# Varying a minibinder against a periplasmic ligand-binding protein

The target is the periplasmic ligand-binding protein of an ABC transporter from Burkholderiales.

Target sequence: MKLLSACVRQISGRRSMTAALLSAAIGFGNLMPATSHAQAASPAPIVVGIANFGPHPALSRTIQGFKDEMQANGYVENKNVRYVYSDANFTPSLIPQTLAQIVAQHPSVILTVTTPVAQAAVRNVGNLDTPLVFSQVTDPVKAGIVPDWQHGSSRINGTSSITDYNAVLDFAKKVFPKARKFGVLYNAGEVNDVAAIASLKEAAAKSGLEMIATSADSTVDVPQRAGTLQGIDFFYAIGSSLIQSSLPAVASVTDHMHVPILSAEHELIRKGDIIAVAYAPSYESQGAHAADMALQMLKGVKPSAMPVYRAVPADYKELINRRKMASLGLPVPASLDACNCFVN

The starting design is a helical minibinder of 90 residues: MSPEERELALELLAYFQAMYAMEQSQAIDRLIERLSRADLSPEKRAELERLEALFDREFAAGYANPTPSNLYRLVAKLDDIKRRLKEIGA

Folding the sequences together gives this model.
């Protein structure tokens, strides 16, 4: 039993995703589109599927950005587009069922939000003619979603949230003009974190800033490891799930050190006075670029015929919490007085 | 941080906690697979079996009702299990 249990888990891959072997065929059991050739000239509303990981403000704003861009391009909800939304409520094992509910509505394109949803969609959407577009996927190449940055797969393409670290450090020097050294914490057990550190080290060398990097293995390690980052002028919180989920713990250490947090995510800029500065692609712009790609797919452009979209500096949103800067004894440079970046 | 502010912070972080829990469960699966093939003492093999059973129960329980508070607690349990598994391989 123990060896069989281990083999089943190992063969199935992730424990939370193993229940999904069968479900796409059930969605096709209704066979409602038997009349697909009957409409010669009638413009029926298209159906756009939205498969989300869970109801979270960042993901909801991405979806809203997608819908707003569709509307800006003539697709008005309840006139010529119908959205079919489902989410897995943060439960990876429910993703196949979430997708099956959407597929049963015969969508023309499916937006997948987050890496696990995109990965599951490639595996579990059986209709090869239904294009998939992803958003909120950091590294779609390393995640095995697309073959490379220049081409989608036959099934899927989308918008990467991979960070432009040169742009980050250029902005950091504007906000912290006297900074010479910054600290970064990462999960050495995560391939995406290790890759982020390698890219950030290269950007740091070009910027003239010294990077001090240390690793944490778990959430309990984060405060102690953050405390080893002595003599830094700012802490850069990379888009790591470990680091972002631990930002309150990081802030408890960095506040004592009088060190501001510059975050790769906007989530805590307004609440709890945890991060001082955020610099990341806006969630809305990430959704909008996914919609632009979906619009190309709806015109018949194959996912494989397009590069993966990567955010450019113009997509980035600059946010500064003045109350947090002041609490750390940090001035906002006069060059930023007129910016539209202050949350308070 | 007050209990109300902590609860709000957990709600805002729930997405990252869910992603982290998934990443940790994958790391735990890889570590269990590697240790299952290792030449372990009987004591270490018994501990591996206990931790595998614990992992199976805690992961299932955490995702049975994935509230922000339950995801936060799941993350802490997965971190502990991973640490103890690494001690077996040390």
């Amino acid at each position: 039993m123990k060896l069989l249990s281990a083999c089943v888990r190992q063969i199935s891959g992730r424990r939370s995703m193993t229940a999904a072997l069968l479900s796409a065929a059930i969605g096709f059991g209704n066979l409602m589109p038997a009349t697909s050739h009957a409409q010669a000239a009638s413009p029926a509303p298209i159906v756009v599927g939205i498969a989300n990981f869970g109801p979270h403000p960042a993901l909801s704003r991405t979806i809203q950005g997608f819908k707003d861009e569709m509307q800006a391009n003539g697709y008005v909800e309840n006139k010529n587009v119908r959205y079919v939304y489902s989410d897995a409520n943060f439960t990876p094992s429910l993703i196949p069922q979430t997708l099956a509910q959407i597929v049963a509505q015969h969508p023309s394109v499916i937006l997948t939000v987050t890496t696990p949803v995109a990965q599951a969609a490639v595996r579990n959407v059986g209709n090869l003619d239904t294009p998939l577009v992803f958003s909120q996927v950091t590294d779609p190449v390393k995640a095995g979603i697309v073959p490379d940055w220049q081409h989608g797969s036959s099934r899927i393409n989308g918008t990467s949230s991979i960070t432009d670290y040169n742009a980050v450090l250029d902005f950091a020097k504007k906000v912290f003009p006297k900074a010479r050294k910054f600290g970064v914490l990462y999960n050495a057990g995560e391939v995406n974190d290790v890759a982020a550190i390698a890219s950030l080290k290269e950007a740091a060398a070009k910027s003239g800033l010294e990077m001090i990097a240390t690793s944490a293995d778990s959430t309990v390690d984060v405060p102690q490891r953050a405390g080893t980052l002595q003599g830094i002028d700012f802490f850069y919180a990379i888009g790591s799930s470990l680091i972002q989920s631990s930002l309150p713990a990081v802030a408890s250490v960095t506040d004592h050190m009088h060190v501001p947090i510059l975050s790769a995510e906007h989530e805590l800029i307004r609440k709890g006075d945890i991060i001082a500065v955020a610099y990341a692609p806006s969630y809305e712009s990430q959704g909008a670029h996914a919609a632009d790609m979906a619009l190309q797919m709806l015109k018949g452009v194959k996912p494989s015929a397009m590069p993966v979209y990567r955010a450019v500096p113009a997509d980035y949103k600059e946010l500064i919490n003045r109350r947090k800067m002041a609490s750390l004894g940090l001035p906002v440079p006069a060059s930023l007085d007129a910016c539209n970046c202050f949350v308070n | 941080m007050s209990p109300e502010e902590r609860e709000l912070a957990l709600e805002l972080l729930a997405y990252f906690q869910a992603m982290y829990a998934m990443e940790q469960s994958q790391a735990i699966d890889r570590l269990i697979e590697r240790l299952s093939r290792a030449d372990l003492s009987p004591e270490k093999r018994a501990e591996l079996e206990r931790l595998e059973a614990l992992f199976d129960r805690e992961f299932a329980a955490g995702y049975a009702n994935p509230t922000p508070s339950n995801l936060y607690r799941l993350v802490a349990k997965l971190d502990d299990i991973k640490r103890r598994l690494k001690e077996i391989g040390a």

The site on the target includes aromatic loop residues (Phe53, His56, Phe90), a polar stretch from Asp217 to Thr219, a helical surface from Ser241 to Pro248, and a loop carrying Leu268 and Lys271. The binder's first helix makes most of the starting contacts. Each variant is compared with the baseline, the best design so far. All structures and binding effects described here are computed predictions, not experimental measurements.

1. Q: Tyr63, in the binder's second helix, rests against target Phe90, Thr91 and Pro92. What does Tyr63Glu do? A: The variant is a better predicted binder and becomes the baseline. The binder shifts on the target, and Glu63 holds no steady contact. The gain may come from that repositioning, since the local contacts do not explain it.

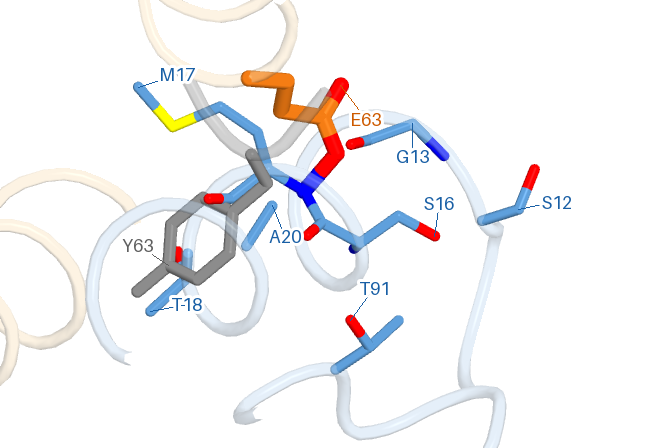
Tyr63Glu near target Met17, Thr18 and Thr91, with the old side chain in gray, the new one in orange and target residues in blue. In every panel, a dashed line is a polar contact in that particular model; the text follows the consensus of the predictions, so the two can differ.

2. Q: What about Asp56Leu, at a second-helix position with no lasting target contact? A: It is predicted to be neutral, and Asp56 stays. The pose moves, but leucine finds no partner either, so its hydrophobic surface probably goes unused.

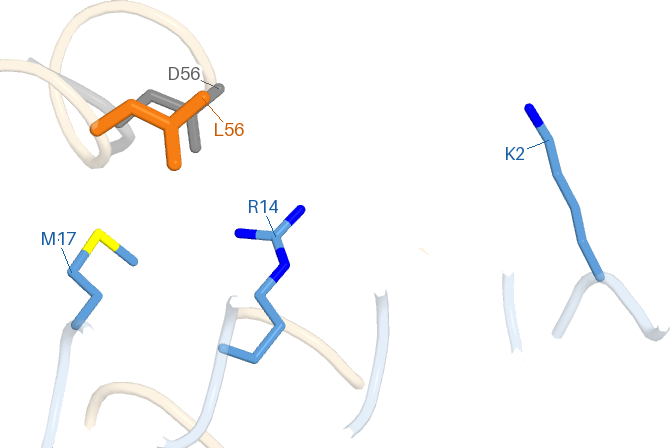
Asp56Leu with target Lys2, Arg14 and Met17.

3. Q: Binder Leu48, in the same helix, also lacks a steady partner on the target. How does Leu48Phe fare? A: It scores about level with the baseline and is set aside. Although the binder shifts, the larger ring does not engage the target.

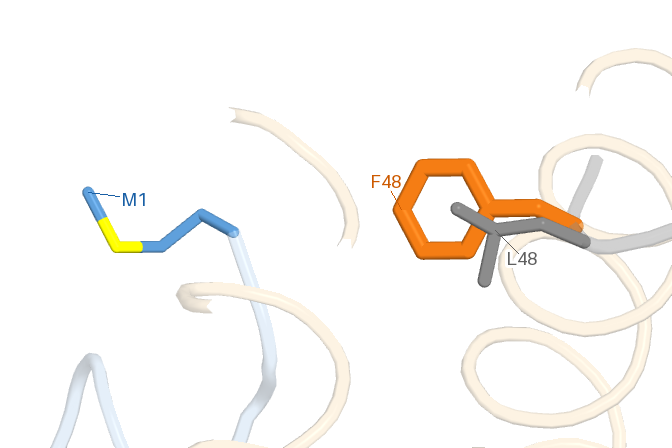
Leu48Phe with target Met1.

4. Q: First-helix Leu13 lies against target Pro248 and Leu268. What follows from Leu13Val? A: The modelled interaction is about as strong as before, so Leu13 remains. In an adjusted pose, valine keeps both partners and adds target Ser245. This patch seems to accept either aliphatic side chain.

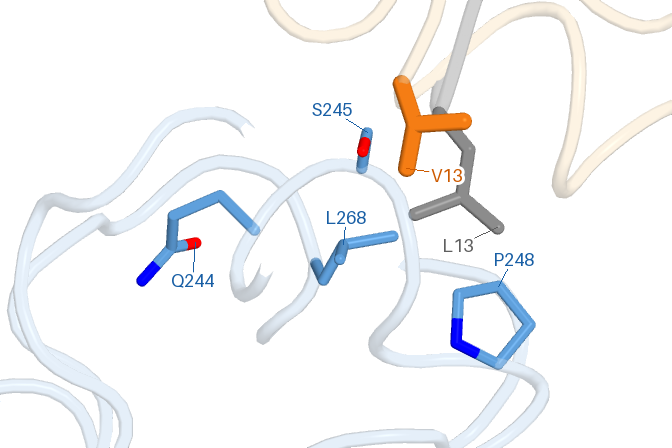
Leu13Val with target Gln244, Ser245, Pro248 and Leu268.

5. Q: Ser36, late in the first helix, makes no consistent target contact. What is the effect of Ser36Tyr? A: Predicted binding is essentially unchanged, and the baseline stands. The pose changes, but tyrosine gains no steady contact, which likely leaves it little to contribute.

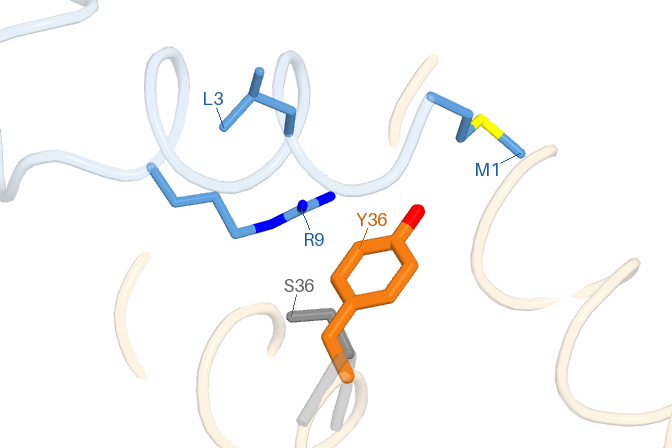
Ser36Tyr with target Met1, Leu3 and Arg9.

6. Q: First-helix Phe16 sits against target Gln244, Ser245 and Glu265, while second-helix Gly62 has no regular partner. What happens when Phe16Met and Gly62Ser come together? A: The variant scores far below the baseline, and both mutations are dropped. The binder cannot be placed reliably on the target, so there are no new contacts to interpret. Either mutation, or their combination, could be responsible.

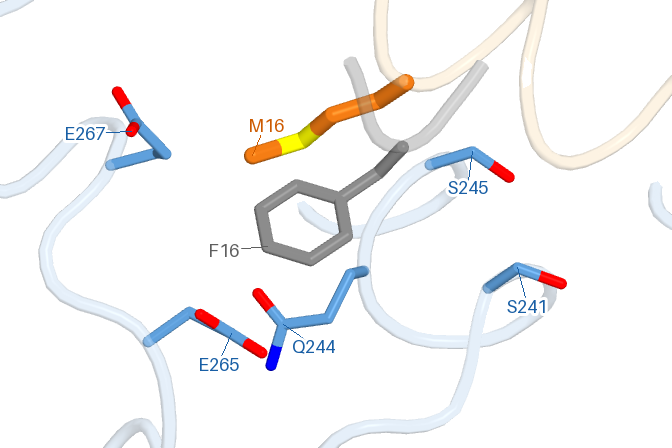
Phe16Met with target Gln244, Ser245, Glu265 and Glu267.

7. Q: Neither Gly62 nor third-helix Ala76 steadily touches the target. How does Gly62Tyr with Ala76His compare? A: The predicted effect is positive, and both join the baseline. Tyr62 hydrogen-bonds to the backbone of target Phe90, while His76 only grazes target Thr219 and Val220. As the pose shifts, binder Ala14 meets Phe90, and binder Leu13 and Val75 leave target Leu268 and Thr219, respectively. Tyrosine's long reach and hydroxyl suit a loop backbone, but this variant cannot divide the credit between the mutations.

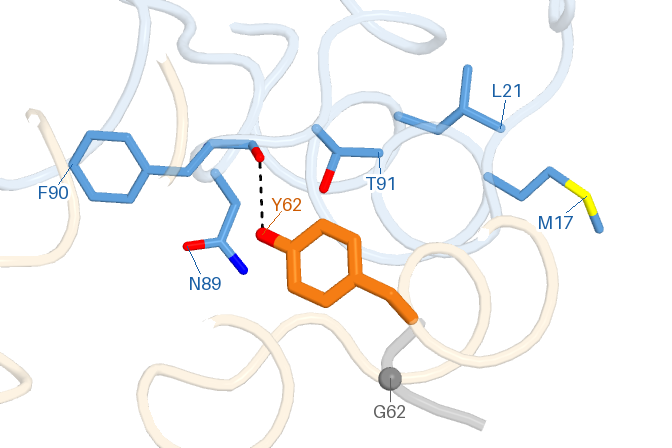
Gly62Tyr with target Asn89, Phe90 and Thr91.

8. Q: Third-helix Asp79 nestles against target Ser218 and Thr219, hydrogen-bonding to the threonine's backbone and side chain. What does Asp79His do? A: The modelled interaction gets much weaker, so Asp79 is kept. Histidine bonds to Ser218 and touches target Val220, but the Thr219 bonds disappear. In the altered pose, binder Tyr20 bonds to the backbone of target Asp217, and binder Phe59 leaves target Arg9. A compact carboxylate can accept hydrogen bonds from a backbone amide and a hydroxyl at once, an arrangement histidine probably cannot reproduce.

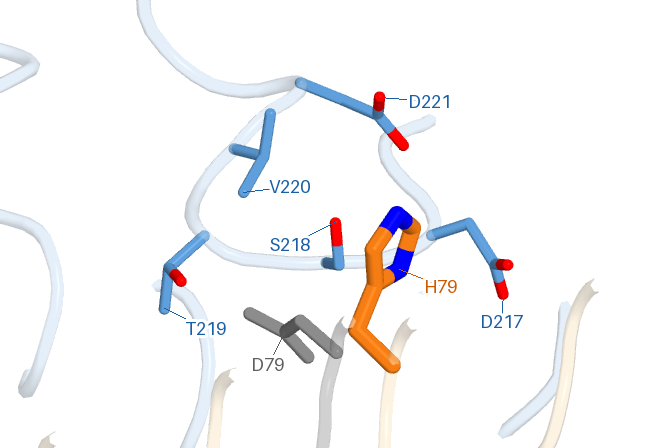
Asp79His with target Asp217, Ser218, Thr219 and Val220.

9. Q: First-helix Glu11 just brushes target His56. How does Glu11Gln score? A: About the same as the baseline, which keeps Glu11. Glutamine makes the same faint contact, suggesting that the charge matters little here. Elsewhere, binder Leu13 regains target Leu268 and binder Phe59 loses target Arg9.

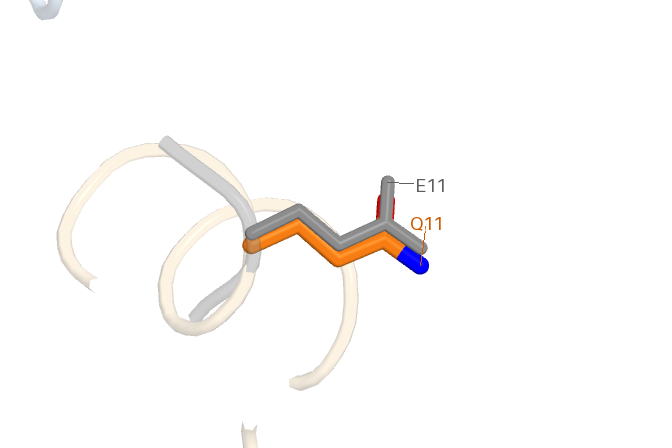
Glu11Gln, with no target residue near enough to be drawn.

10. Q: Binder Phe16 still lies against target Gln244, Ser245 and Glu265. What comes of Phe16Pro? A: The mutation is predicted to be beneficial and is carried forward. Proline keeps Gln244 and Ser245 as the binder resettles, while binder Tyr15 and Phe59 lose target Phe53 and Arg9, respectively. Proline usually strains a helix, and the contacts offer no clear explanation. Its compact ring, or a local bend, may fit this polar surface better than a bulky aromatic.

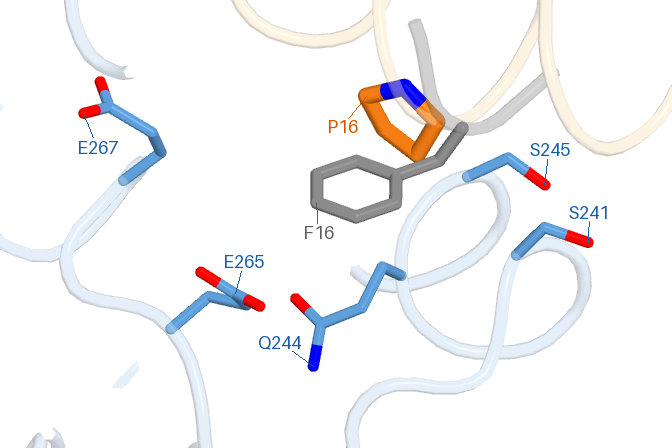
Phe16Pro with target Gln244, Ser245, Glu265 and Glu267.

11. Q: First-helix Tyr20 covers target Thr219, Ser241 and Leu242 and hydrogen-bonds to the Thr219 backbone. What about Tyr20Thr? A: This variant is a poorer predicted binder, and Tyr20 stays. With the binder repositioned, threonine touches Ser241 and Leu242, bonding to their backbones and to target Ser245. Binder Lys82 also bonds to the backbone of target Asp217. These additions apparently cannot replace the large ring and its reach to Thr219, perhaps because new hydrogen bonds must displace existing ones to water.

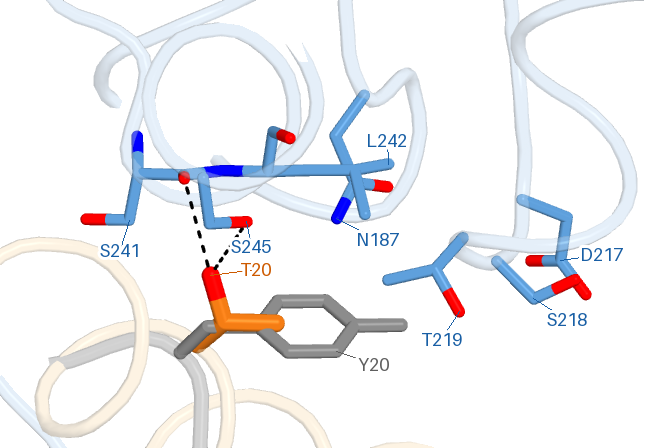
Tyr20Thr with target Thr219, Ser241, Leu242 and Ser245.

12. Q: Early in the first helix, Leu8 leans on target Lys271 and Ala9 has no steady contact. What do Leu8Glu and Ala9Ile do together? A: The pair scores above the baseline, and both are adopted. Glu8 forms a salt bridge with Lys271, and Ile9 lightly touches target Pro248, Leu268, Lys271, Gly272 and Ile274. Binder Glu5 gains a hydrogen bond to the backbone of target Gly272, and binder Leu12 meets target Glu267. Charge pairing and a little extra hydrophobic filling are both plausible causes, but neither mutation is tested alone.

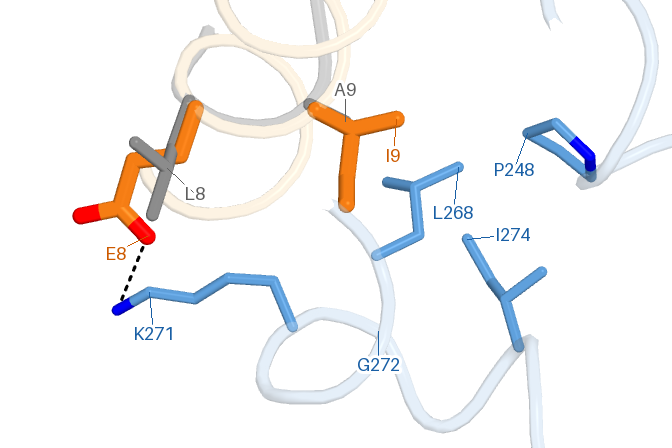
Leu8Glu and Ala9Ile with target Pro248, Leu268, Lys271, Gly272 and Ile274.

13. Q: First-helix Met22 fits against target Phe53, Pro92 and Pro116. How does Met22Phe fare? A: The predicted effect is neutral, so Met22 remains. Phenylalanine keeps both prolines but loses Phe53. Binder Asp29 and Glu52 gain salt bridges to target Arg9, while binder Leu12 leaves target Pro57. The gains and losses may roughly cancel.

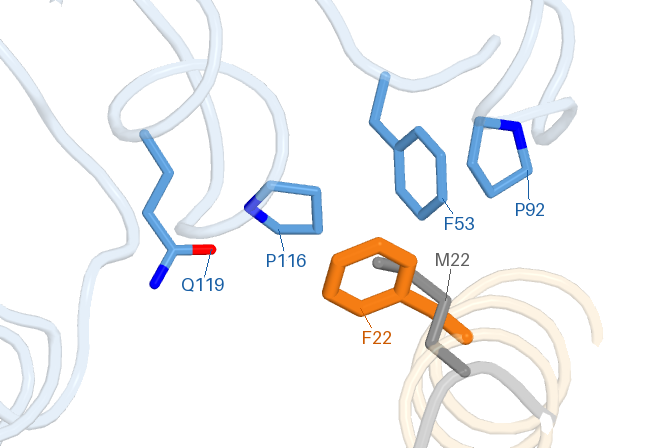
Met22Phe with target Phe53, Pro92, Pro116 and Gln119.

14. Q: Binder Tyr62 rests on target Phe90 and hydrogen-bonds to its backbone. What is the effect of Tyr62Val? A: The result is a far poorer predicted binder, and Tyr62 is retained. No dependable bound arrangement emerges. Valine is short, lacks a hydroxyl and is less comfortable in a helix, so it probably cannot maintain the hold on the Phe90 loop.

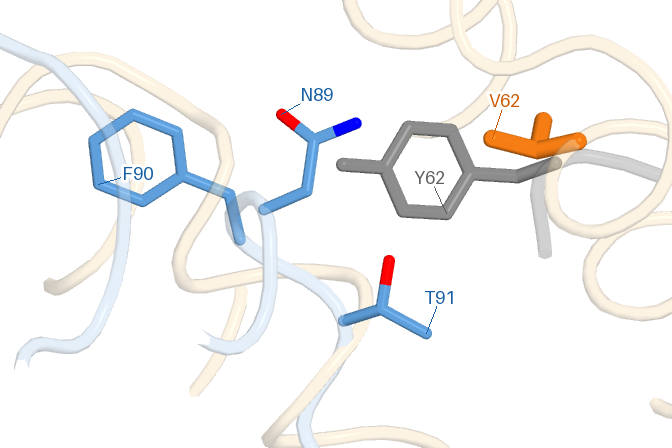
Tyr62Val, drawn on the baseline's pose, with target Asn89, Phe90 and Thr91.

The best design overall is variant 12, carrying Leu8Glu, Ala9Ile, Phe16Pro, Gly62Tyr, Tyr63Glu and Ala76His. It is a far better predicted binder than the start, and its interface is modelled with confidence.

Final sequence: MSPEEREEILELLAYPQAMYAMEQSQAIDRLIERLSRADLSPEKRAELERLEALFDREFAAYEANPTPSNLYRLVHKLDDIKRRLKEIGA

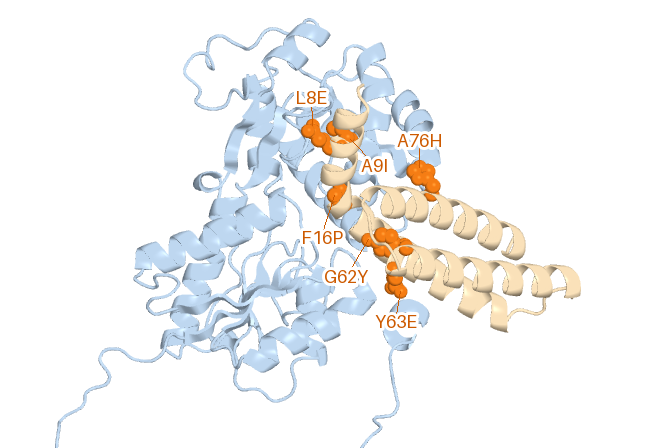
The final complex, with the target in pale blue, the binder in pale orange and side chains that differ from the start as orange spheres.

Against this target, the predictions favor a first helix that spans the site. Binder Leu12, Tyr15, Ala18, Met19 and Met22 supply hydrophobic surface around target Phe53, His56, Phe90 and Pro116, although only Met22 is varied here. Along the same helix, the preferred choices are a compact proline at position 16, a large tyrosine at 20, and an acidic residue at 8 facing target Lys271, together with isoleucine at 9.

On the other helices, the predictions favor side chains that hydrogen-bond to the target's backbone: binder Tyr62 to Phe90, and binder Asp79 to Thr219. Position 63 does better with glutamate than tyrosine, and in the final model it touches target Thr91 and bonds to Ser93.

They argue against shortening Tyr20 to threonine or Tyr62 to valine, replacing Asp79 with histidine, and combining Phe16Met with Gly62Ser. Similar side chains appear interchangeable at binder positions 11, 13 and 22, while the bulkier or more hydrophobic residues tried at 36, 48 and 56 find no steady partner and bring no predicted gain.